The target is a PqqD family peptide chaperone of the HPr-rel-A system, from Betaproteobacteria. Its binding site spans several strands, their adjoining loops and nearby helices.

Target sequence: MPIPPDLMPRRAADLEIRDVPEGFVVYDPARDRLHVLNGSATFVLECCDGATRVDELPALLAAAFRLDANPVAEVDACLERLMTEGLLVDAGASART

Starting 82-residue minibinder: MKEETREKLERLAEEYPDDPEEFVEAVKEAFEGEEIEVDSIAELARFLFRLIDSGKLEGMDKDVLELLQELEKGLKKPIRRI

The predicted pose of the binder on its target:
Amino acid sequence: MPIPPDLMPRRAADLEIRDVPEGFVVYDPARDRLHVLNGSATFVLECCDGATRVDELPALLAAAFRLDANPVAEVDACLERLMTEGLLVDAGASART
Amino acid sequence: MKEETREKLERLAEEYPDDPEEFVEAVKEAFEGEEIEVDSIAELARFLFRLIDSGKLEGMDKDVLELLQELEKGLKKPIRRI
Repeated sequence: MPIPPDLMPRRAADLEIRDVPEGFVVYDPARDRLHVLNGSATFVLECCDGATRVDELPALLAAAFRLDANPVAEVDACLERLMTEGLLVDAGASART
Repeated sequence: MKEETREKLERLAEEYPDDPEEFVEAVKEAFEGEEIEVDSIAELARFLFRLIDSGKLEGMDKDVLELLQELEKGLKKPIRRI
């Protein structure tokens, strides 16, 4: 499913998140699933506060990790994974016109 | 997760409070010997991390994660990586 560039995702409720040196370990109680997020996925999950547009994320990630180019494809894949797994949700961004 | 499994894990944590290698090996041996039975790696992870939060296994977050990553190979619901 394509992700709208103006979507403003946020973390699903009730996730149990633990910081480890390499990123986040996330327990999803609704699905009884454990996730290990790498540095990029951890950063994306942190940025998605319900007020950050999806189209802002590549530049934010590039700045945080000092990349030479905006990692659009990596962010898109990461967002698709996070939303498919239910860790990010659509907080009604399409209703904020 | 069975109460017997929770009790066994708590006893192992108390037996090896400052020895992550011994704790990890003891849990692996209990799993191989079927002394502990876990249907879900996520439930096991939640329990072990709560032991850390309670003051048991203090400072062993990485050791617990590595243990979980080894144990998931024998379970139906693996850790999901993103």

All structures and binding effects here are computed predictions rather than measurements. Each trial makes replacements in the best binder so far, called the reference.

## Trial 1: Positions 53 and 81

Problem: I'm tempted to drop Asp53Glu/Arg81His. Would that mean missing a better binder?

Solution: No, drop it; predicted binding declines. In the reference, Asp53 on binder helix 3 forms a salt bridge with target Arg18, and binder Arg81 makes a backbone hydrogen bond to the target's own Arg81. The variant cannot be placed reliably, so neither replacement can be singled out.

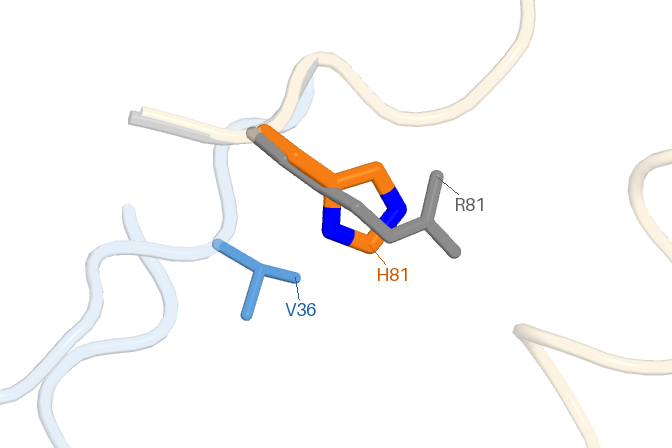
Arg81His near target Val36, with the old side chain gray, the new one orange and target residues blue. Throughout, dashed lines are the polar contacts of just the one model drawn; the text goes by what most predictions agree on, which may be fewer bonds.

## Trial 2: Position 80

Problem: Say whether Arg80Val hurts or helps binding.

Solution: It is predicted to help, and becomes the reference. Position 80 lies in the binder's terminal strand, whose backbone pairs with target Leu34 and Val36. Arginine forms a salt bridge with target Glu85 but sits close to the positive target Arg33. Valine keeps the pairing and packs against target His35 and Glu85. Relief from repulsion, along with valine's preference for strands, may outweigh the lost bridge.

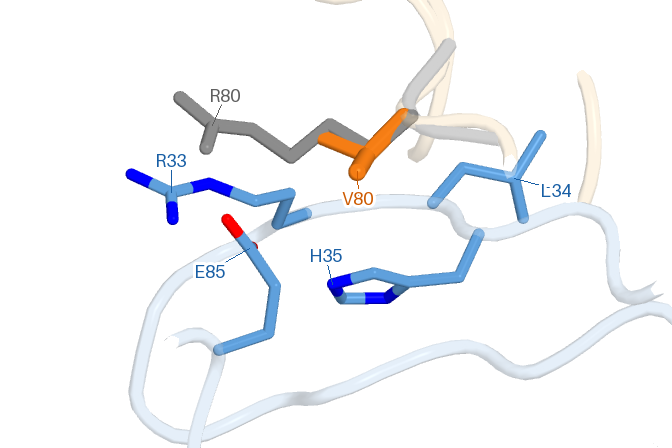
Arg80Val with target Arg33, Leu34, His35 and Glu85.

## Trial 3: Positions 42 and 61

Problem: Ala42Gly/Asp61Met: keep or toss, binding-wise?

Solution: Keep; modelled binding improves, and both replacements carry forward. On binder helix 4, Met61 trades aspartate's salt bridge with target Arg18 for packing against target Arg18, Val20 and Val25. On helix 3, Gly42 gives up most of alanine's packing and only grazes target Tyr27 and Asp32. Covering the nonpolar valines is a plausible benefit, but neither replacement is tested alone.

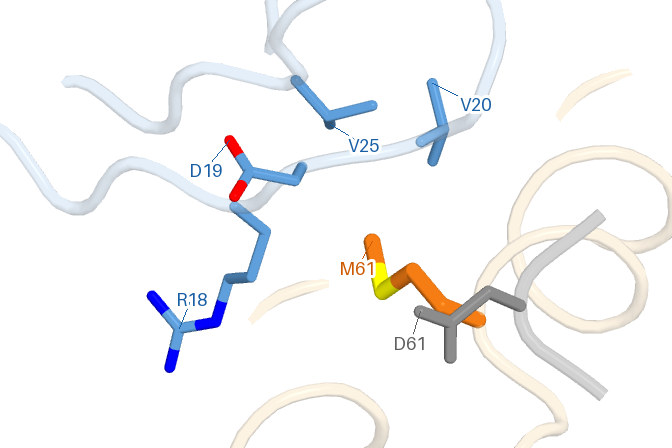
Asp61Met with target Arg18, Asp19, Val20 and Val25.

## Trial 4: Position 61

Problem: Relative to the reference, is Met61Trp a tighter or a looser binder?

Solution: Much looser, by prediction. Tryptophan still reaches target Val20 and Val25, but leaves Arg18 for Pro21 and Glu22. Binder Phe49 and Leu65 lose some packing, and binder Lys62 loses its salt bridge with target Glu22. The rigid ring seems to unsettle a patch that accommodates flexible methionine.

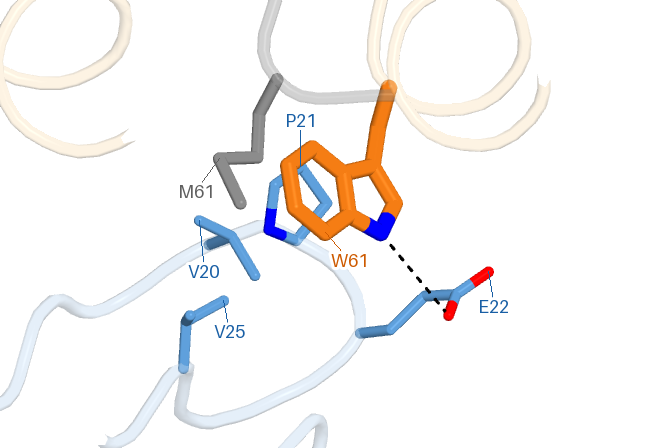
Met61Trp with target Val20, Pro21, Glu22 and Val25, the old binder laid onto the new pose.

## Trial 5: Positions 46 and 61

Problem: Before I put Arg46Tyr/Met61Arg on the order sheet, does it hurt binding?

Solution: Yes, predicted binding suffers badly. Tyrosine cannot reproduce the salt bridge from binder Arg46 to target Glu16, and arginine brings positive charge where methionine rests against target Arg18 and the valines. Either could be costly, but there is no trustworthy model of this complex to check.

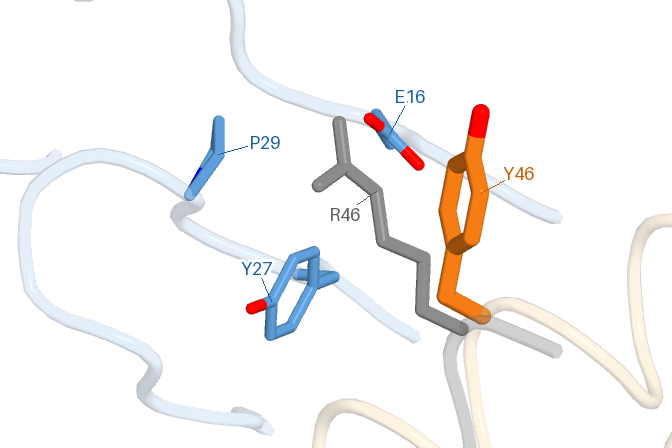
Arg46Tyr with target Glu16, Tyr27 and Pro29, the variant laid onto the earlier design's pose.

## Trial 6: Position 45

Problem: Would dropping Ala45Gly from the panel mean missing a better binder?

Solution: Yes; it is predicted to bind better and becomes the reference. Alanine on helix 3 touches target Leu34, whereas glycine has no lasting contact. Elsewhere, binder Lys77 gains packing against target Arg33, and the backbone of binder Pro78 hydrogen-bonds to that same residue, although binder Lys62 loses its salt bridge. Removing the methyl group may let the binder's loop settle closer to the target.

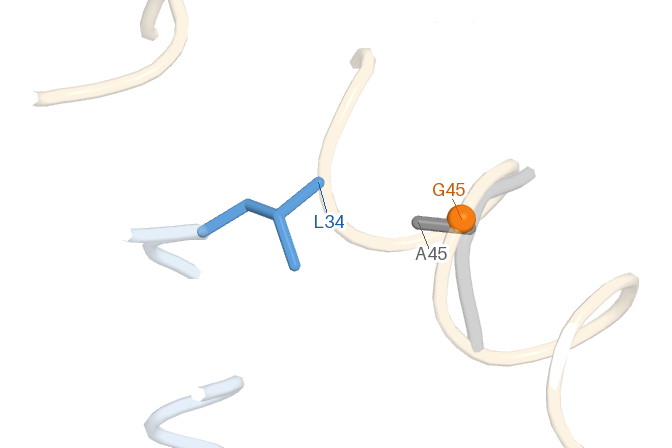
Ala45Gly with target Leu34.

## Trial 7: Position 78

Problem: Does Pro78Tyr hurt or help binding?

Solution: It hurts predicted binding severely. Proline sits in the loop leading to the binder's strand, its backbone bonded to target Arg33. Its ring may hold that loop in shape, though the variant's placement is too uncertain to show what tyrosine does.

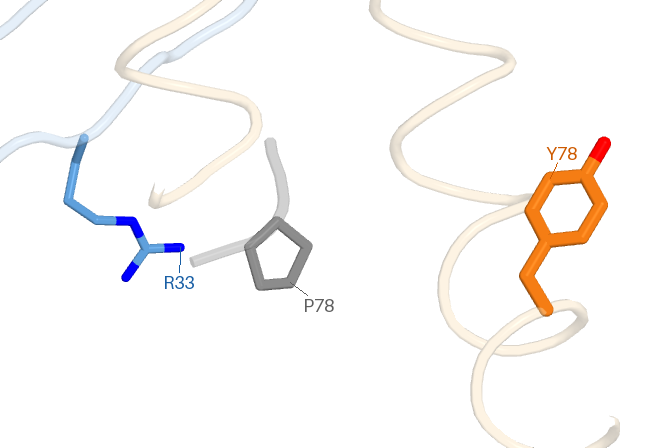
Pro78Tyr with target Arg33, the variant laid onto the earlier design's pose.

## Trial 8: Positions 34 and 41

Problem: Glu34Gly/Ile41Val: keep or toss?

Solution: Keep; computed binding improves, and both join the reference. Binder loop position 34 has no persistent target contact before or after, and position 41 on helix 3 only brushes target Leu34 with either side chain. The contacts do not explain this gain.

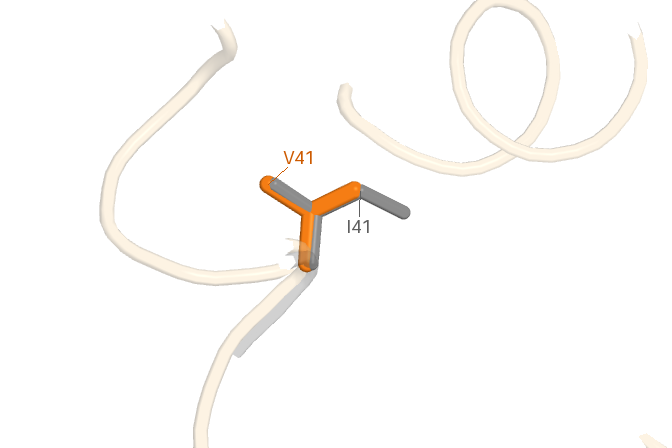
Ile41Val, with no target residue close enough to be drawn.

## Trial 9: Position 80

Problem: Is Val80Arg a tighter or a looser binder than the reference?

Solution: Looser in the prediction, so valine stays. Restoring arginine recovers the salt bridge with target Glu85, but also the close approach to target Arg33. Backbone pairing is unchanged. This mirrors trial 2 and suggests that a salt bridge must be weighed against the charges around it.

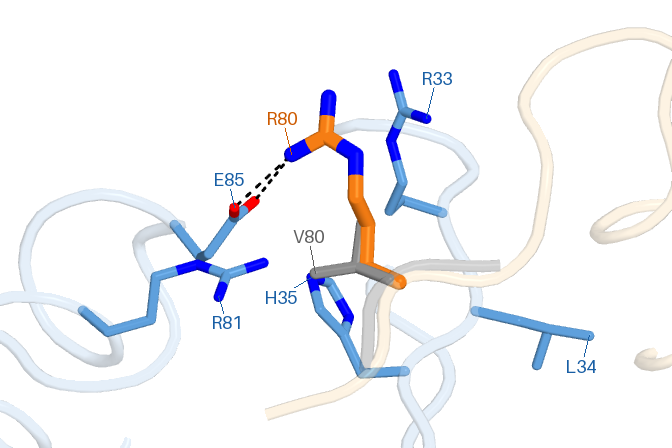
Val80Arg with target Arg33, His35 and Glu85.

## Trial 10: Position 80

Problem: Before I order Val80Tyr, tell me: does it hurt binding?

Solution: Yes, modelled binding falls sharply. Tyrosine keeps the strand pairing and lies against target Arg33 and His35, but loses target Glu85. Binder Lys77 and Pro78 both lose their hold on target Arg33, so even an uncharged side chain may interfere here if it is bulky.

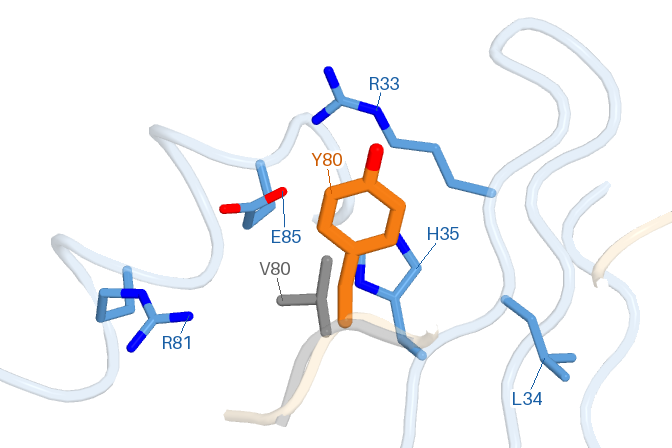
Val80Tyr with target Arg33, His35 and Glu85.

## Trial 11: Position 62

Problem: I'm tempted to leave out Lys62Leu. Would I miss a better binder?

Solution: No, it is expected to bind about the same, and the reference stands. By now this helix 4 lysine only skims target Glu22. Leucine adds packing against target Val20 and Pro21, showing that extra contact need not improve a design.

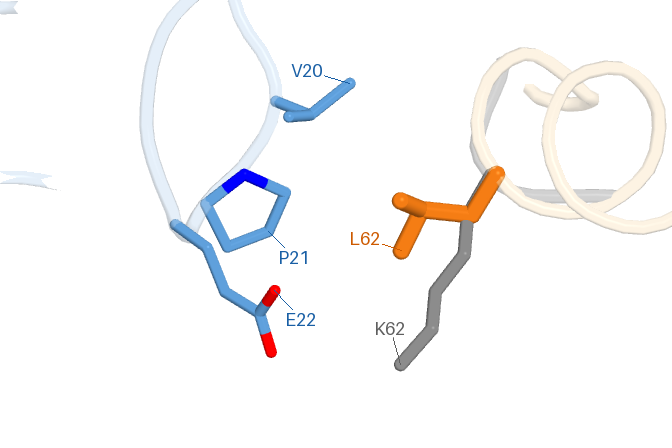
Lys62Leu with target Val20, Pro21 and Glu22.

## Trial 12: Positions 68 and 79

Problem: Say whether Leu68Ala/Ile79Leu hurts or helps binding.

Solution: It hurts greatly, by prediction. Position 68 on helix 4 hardly meets target Leu34 either way. In the binder's loop, Leu79 keeps isoleucine's contacts with target Leu34 and Val36 and adds His35. Binder Val41 and Phe49 also gain packing, but binder Lys77 and Pro78 let go of target Arg33. A shifted loop or poorer packing within the binder could be responsible; the two replacements' effects cannot be separated.

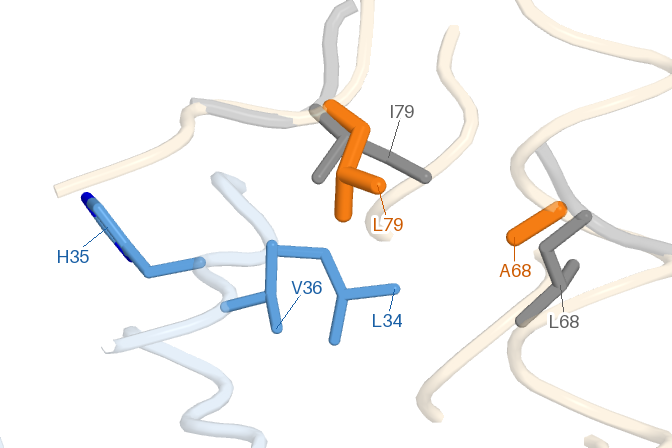
Leu68Ala/Ile79Leu with target Leu34, His35 and Val36.

## Trial 13: Position 65

Problem: Leu65Asn: keep or toss, binding-wise?

Solution: Toss; predicted binding worsens. Both side chains reach from helix 4 to target Val20 and Val25, but those nonpolar side chains offer asparagine's amide no hydrogen bonds, probably making it costly to bury. Binder Pro78 also loses its bond to target Arg33, and new packing elsewhere apparently fails to compensate.

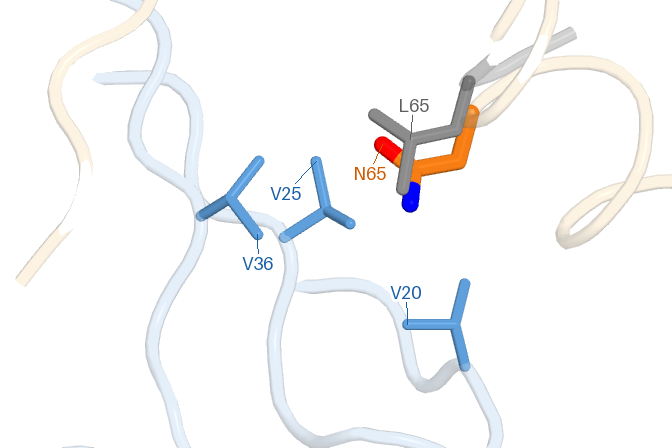
Leu65Asn with target Val20, Val25 and Val36.

## Trial 14: Position 80

Problem: Relative to the reference, does Val80Ala bind more tightly or more loosely?

Solution: More loosely, as modelled. Alanine preserves the backbone pairing and the contact with target His35, but no longer reaches target Glu85. It is probably too small for this spot, and it favors strands less than valine does.

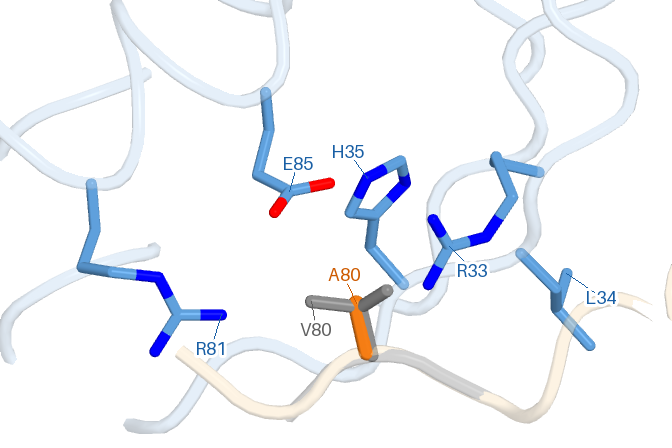
Val80Ala with target Leu34, His35 and Glu85.

## Trial 15: Positions 43 and 49

Problem: Before Glu43Arg/Phe49Ile goes on the order sheet, does it hurt binding?

Solution: Yes, the predicted loss is large. On binder helix 3, Phe49 spans target Arg18, Val25 and Leu34, whereas isoleucine meets only Glu16 and Arg18. Binder position 43 goes from marginal contact to a salt bridge with target Asp32, but binder Lys77 loses its own bridge there. Binder Met61 also slips off target Val25. Together, the replacements appear to sacrifice nonpolar packing while merely exchanging salt bridges.

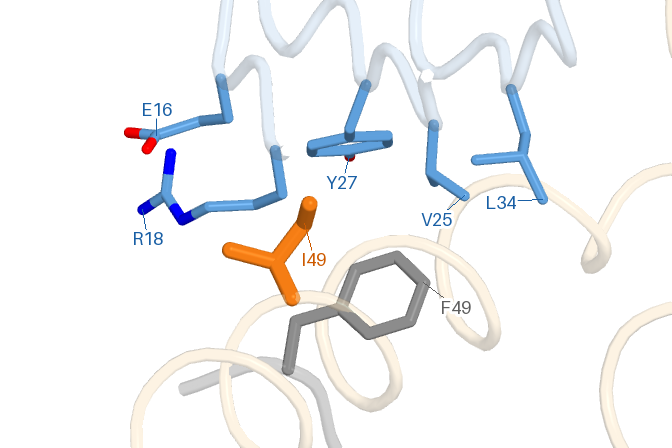
Phe49Ile with target Glu16, Arg18, Val25, Tyr27 and Leu34.

## Trial 16: Positions 78 and 81

Problem: If I drop Pro78Ala/Arg81His from the panel, do I miss a better binder?

Solution: No; computed binding declines steeply. In the reference, binder Pro78 and Arg81 make backbone hydrogen bonds to target Arg33 and Arg81, respectively. No dependable arrangement emerges for the variant. The same happens in trials 1 and 7, which each alter one of these positions, so either replacement may contribute.

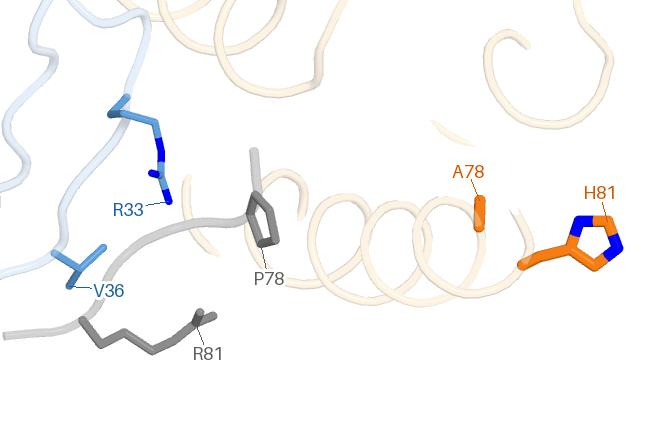
Pro78Ala/Arg81His with target Arg33 and Val36, the variant laid onto the earlier design's pose.

## What this target wants

The best design comes from trial 8 and carries Glu34Gly/Ile41Val/Ala42Gly/Ala45Gly/Asp61Met/Arg80Val. It is predicted to bind far better than the start, with a confidently modelled interface.

Final sequence: MKEETREKLERLAEEYPDDPEEFVEAVKEAFEGGEIEVDSVGELGRFLFRLIDSGKLEGMMKDVLELLQELEKGLKKPIVRI

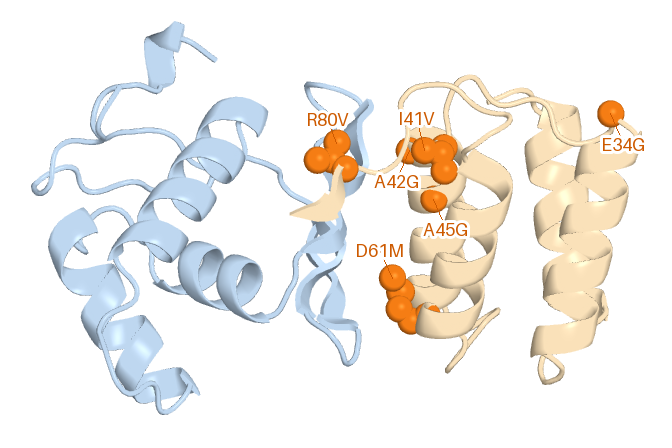
The final complex, target pale blue and binder pale orange, with side chains that differ from the start as orange spheres.

The predictions favor a terminal binder strand paired with target Leu34, Val36 and Asn38. Compact, branched valine suits binder position 80 better than arginine, tyrosine or alanine. Binder Ile79 and Ile82 supply nonpolar packing on either side, while binder Lys77 and Pro78 hold the preceding loop against target Asp32 and Arg33.

On the helices, they favor binder Phe49, Met61 and Leu65 covering the nonpolar patch of target Val20, Val25 and Leu34, with glycine at binder position 45. Salt bridges border this patch, from binder Arg46 and Arg50 to target Glu16 and from binder Asp53 to target Arg18. The gains at binder positions 34, 41, 42 and 61 are seen only in pairs.

In the binder, the predictions argue against tryptophan at 61, polar asparagine at 65 and replacing Pro78, and they suggest caution with any replacement that pulls the loop off target Arg33.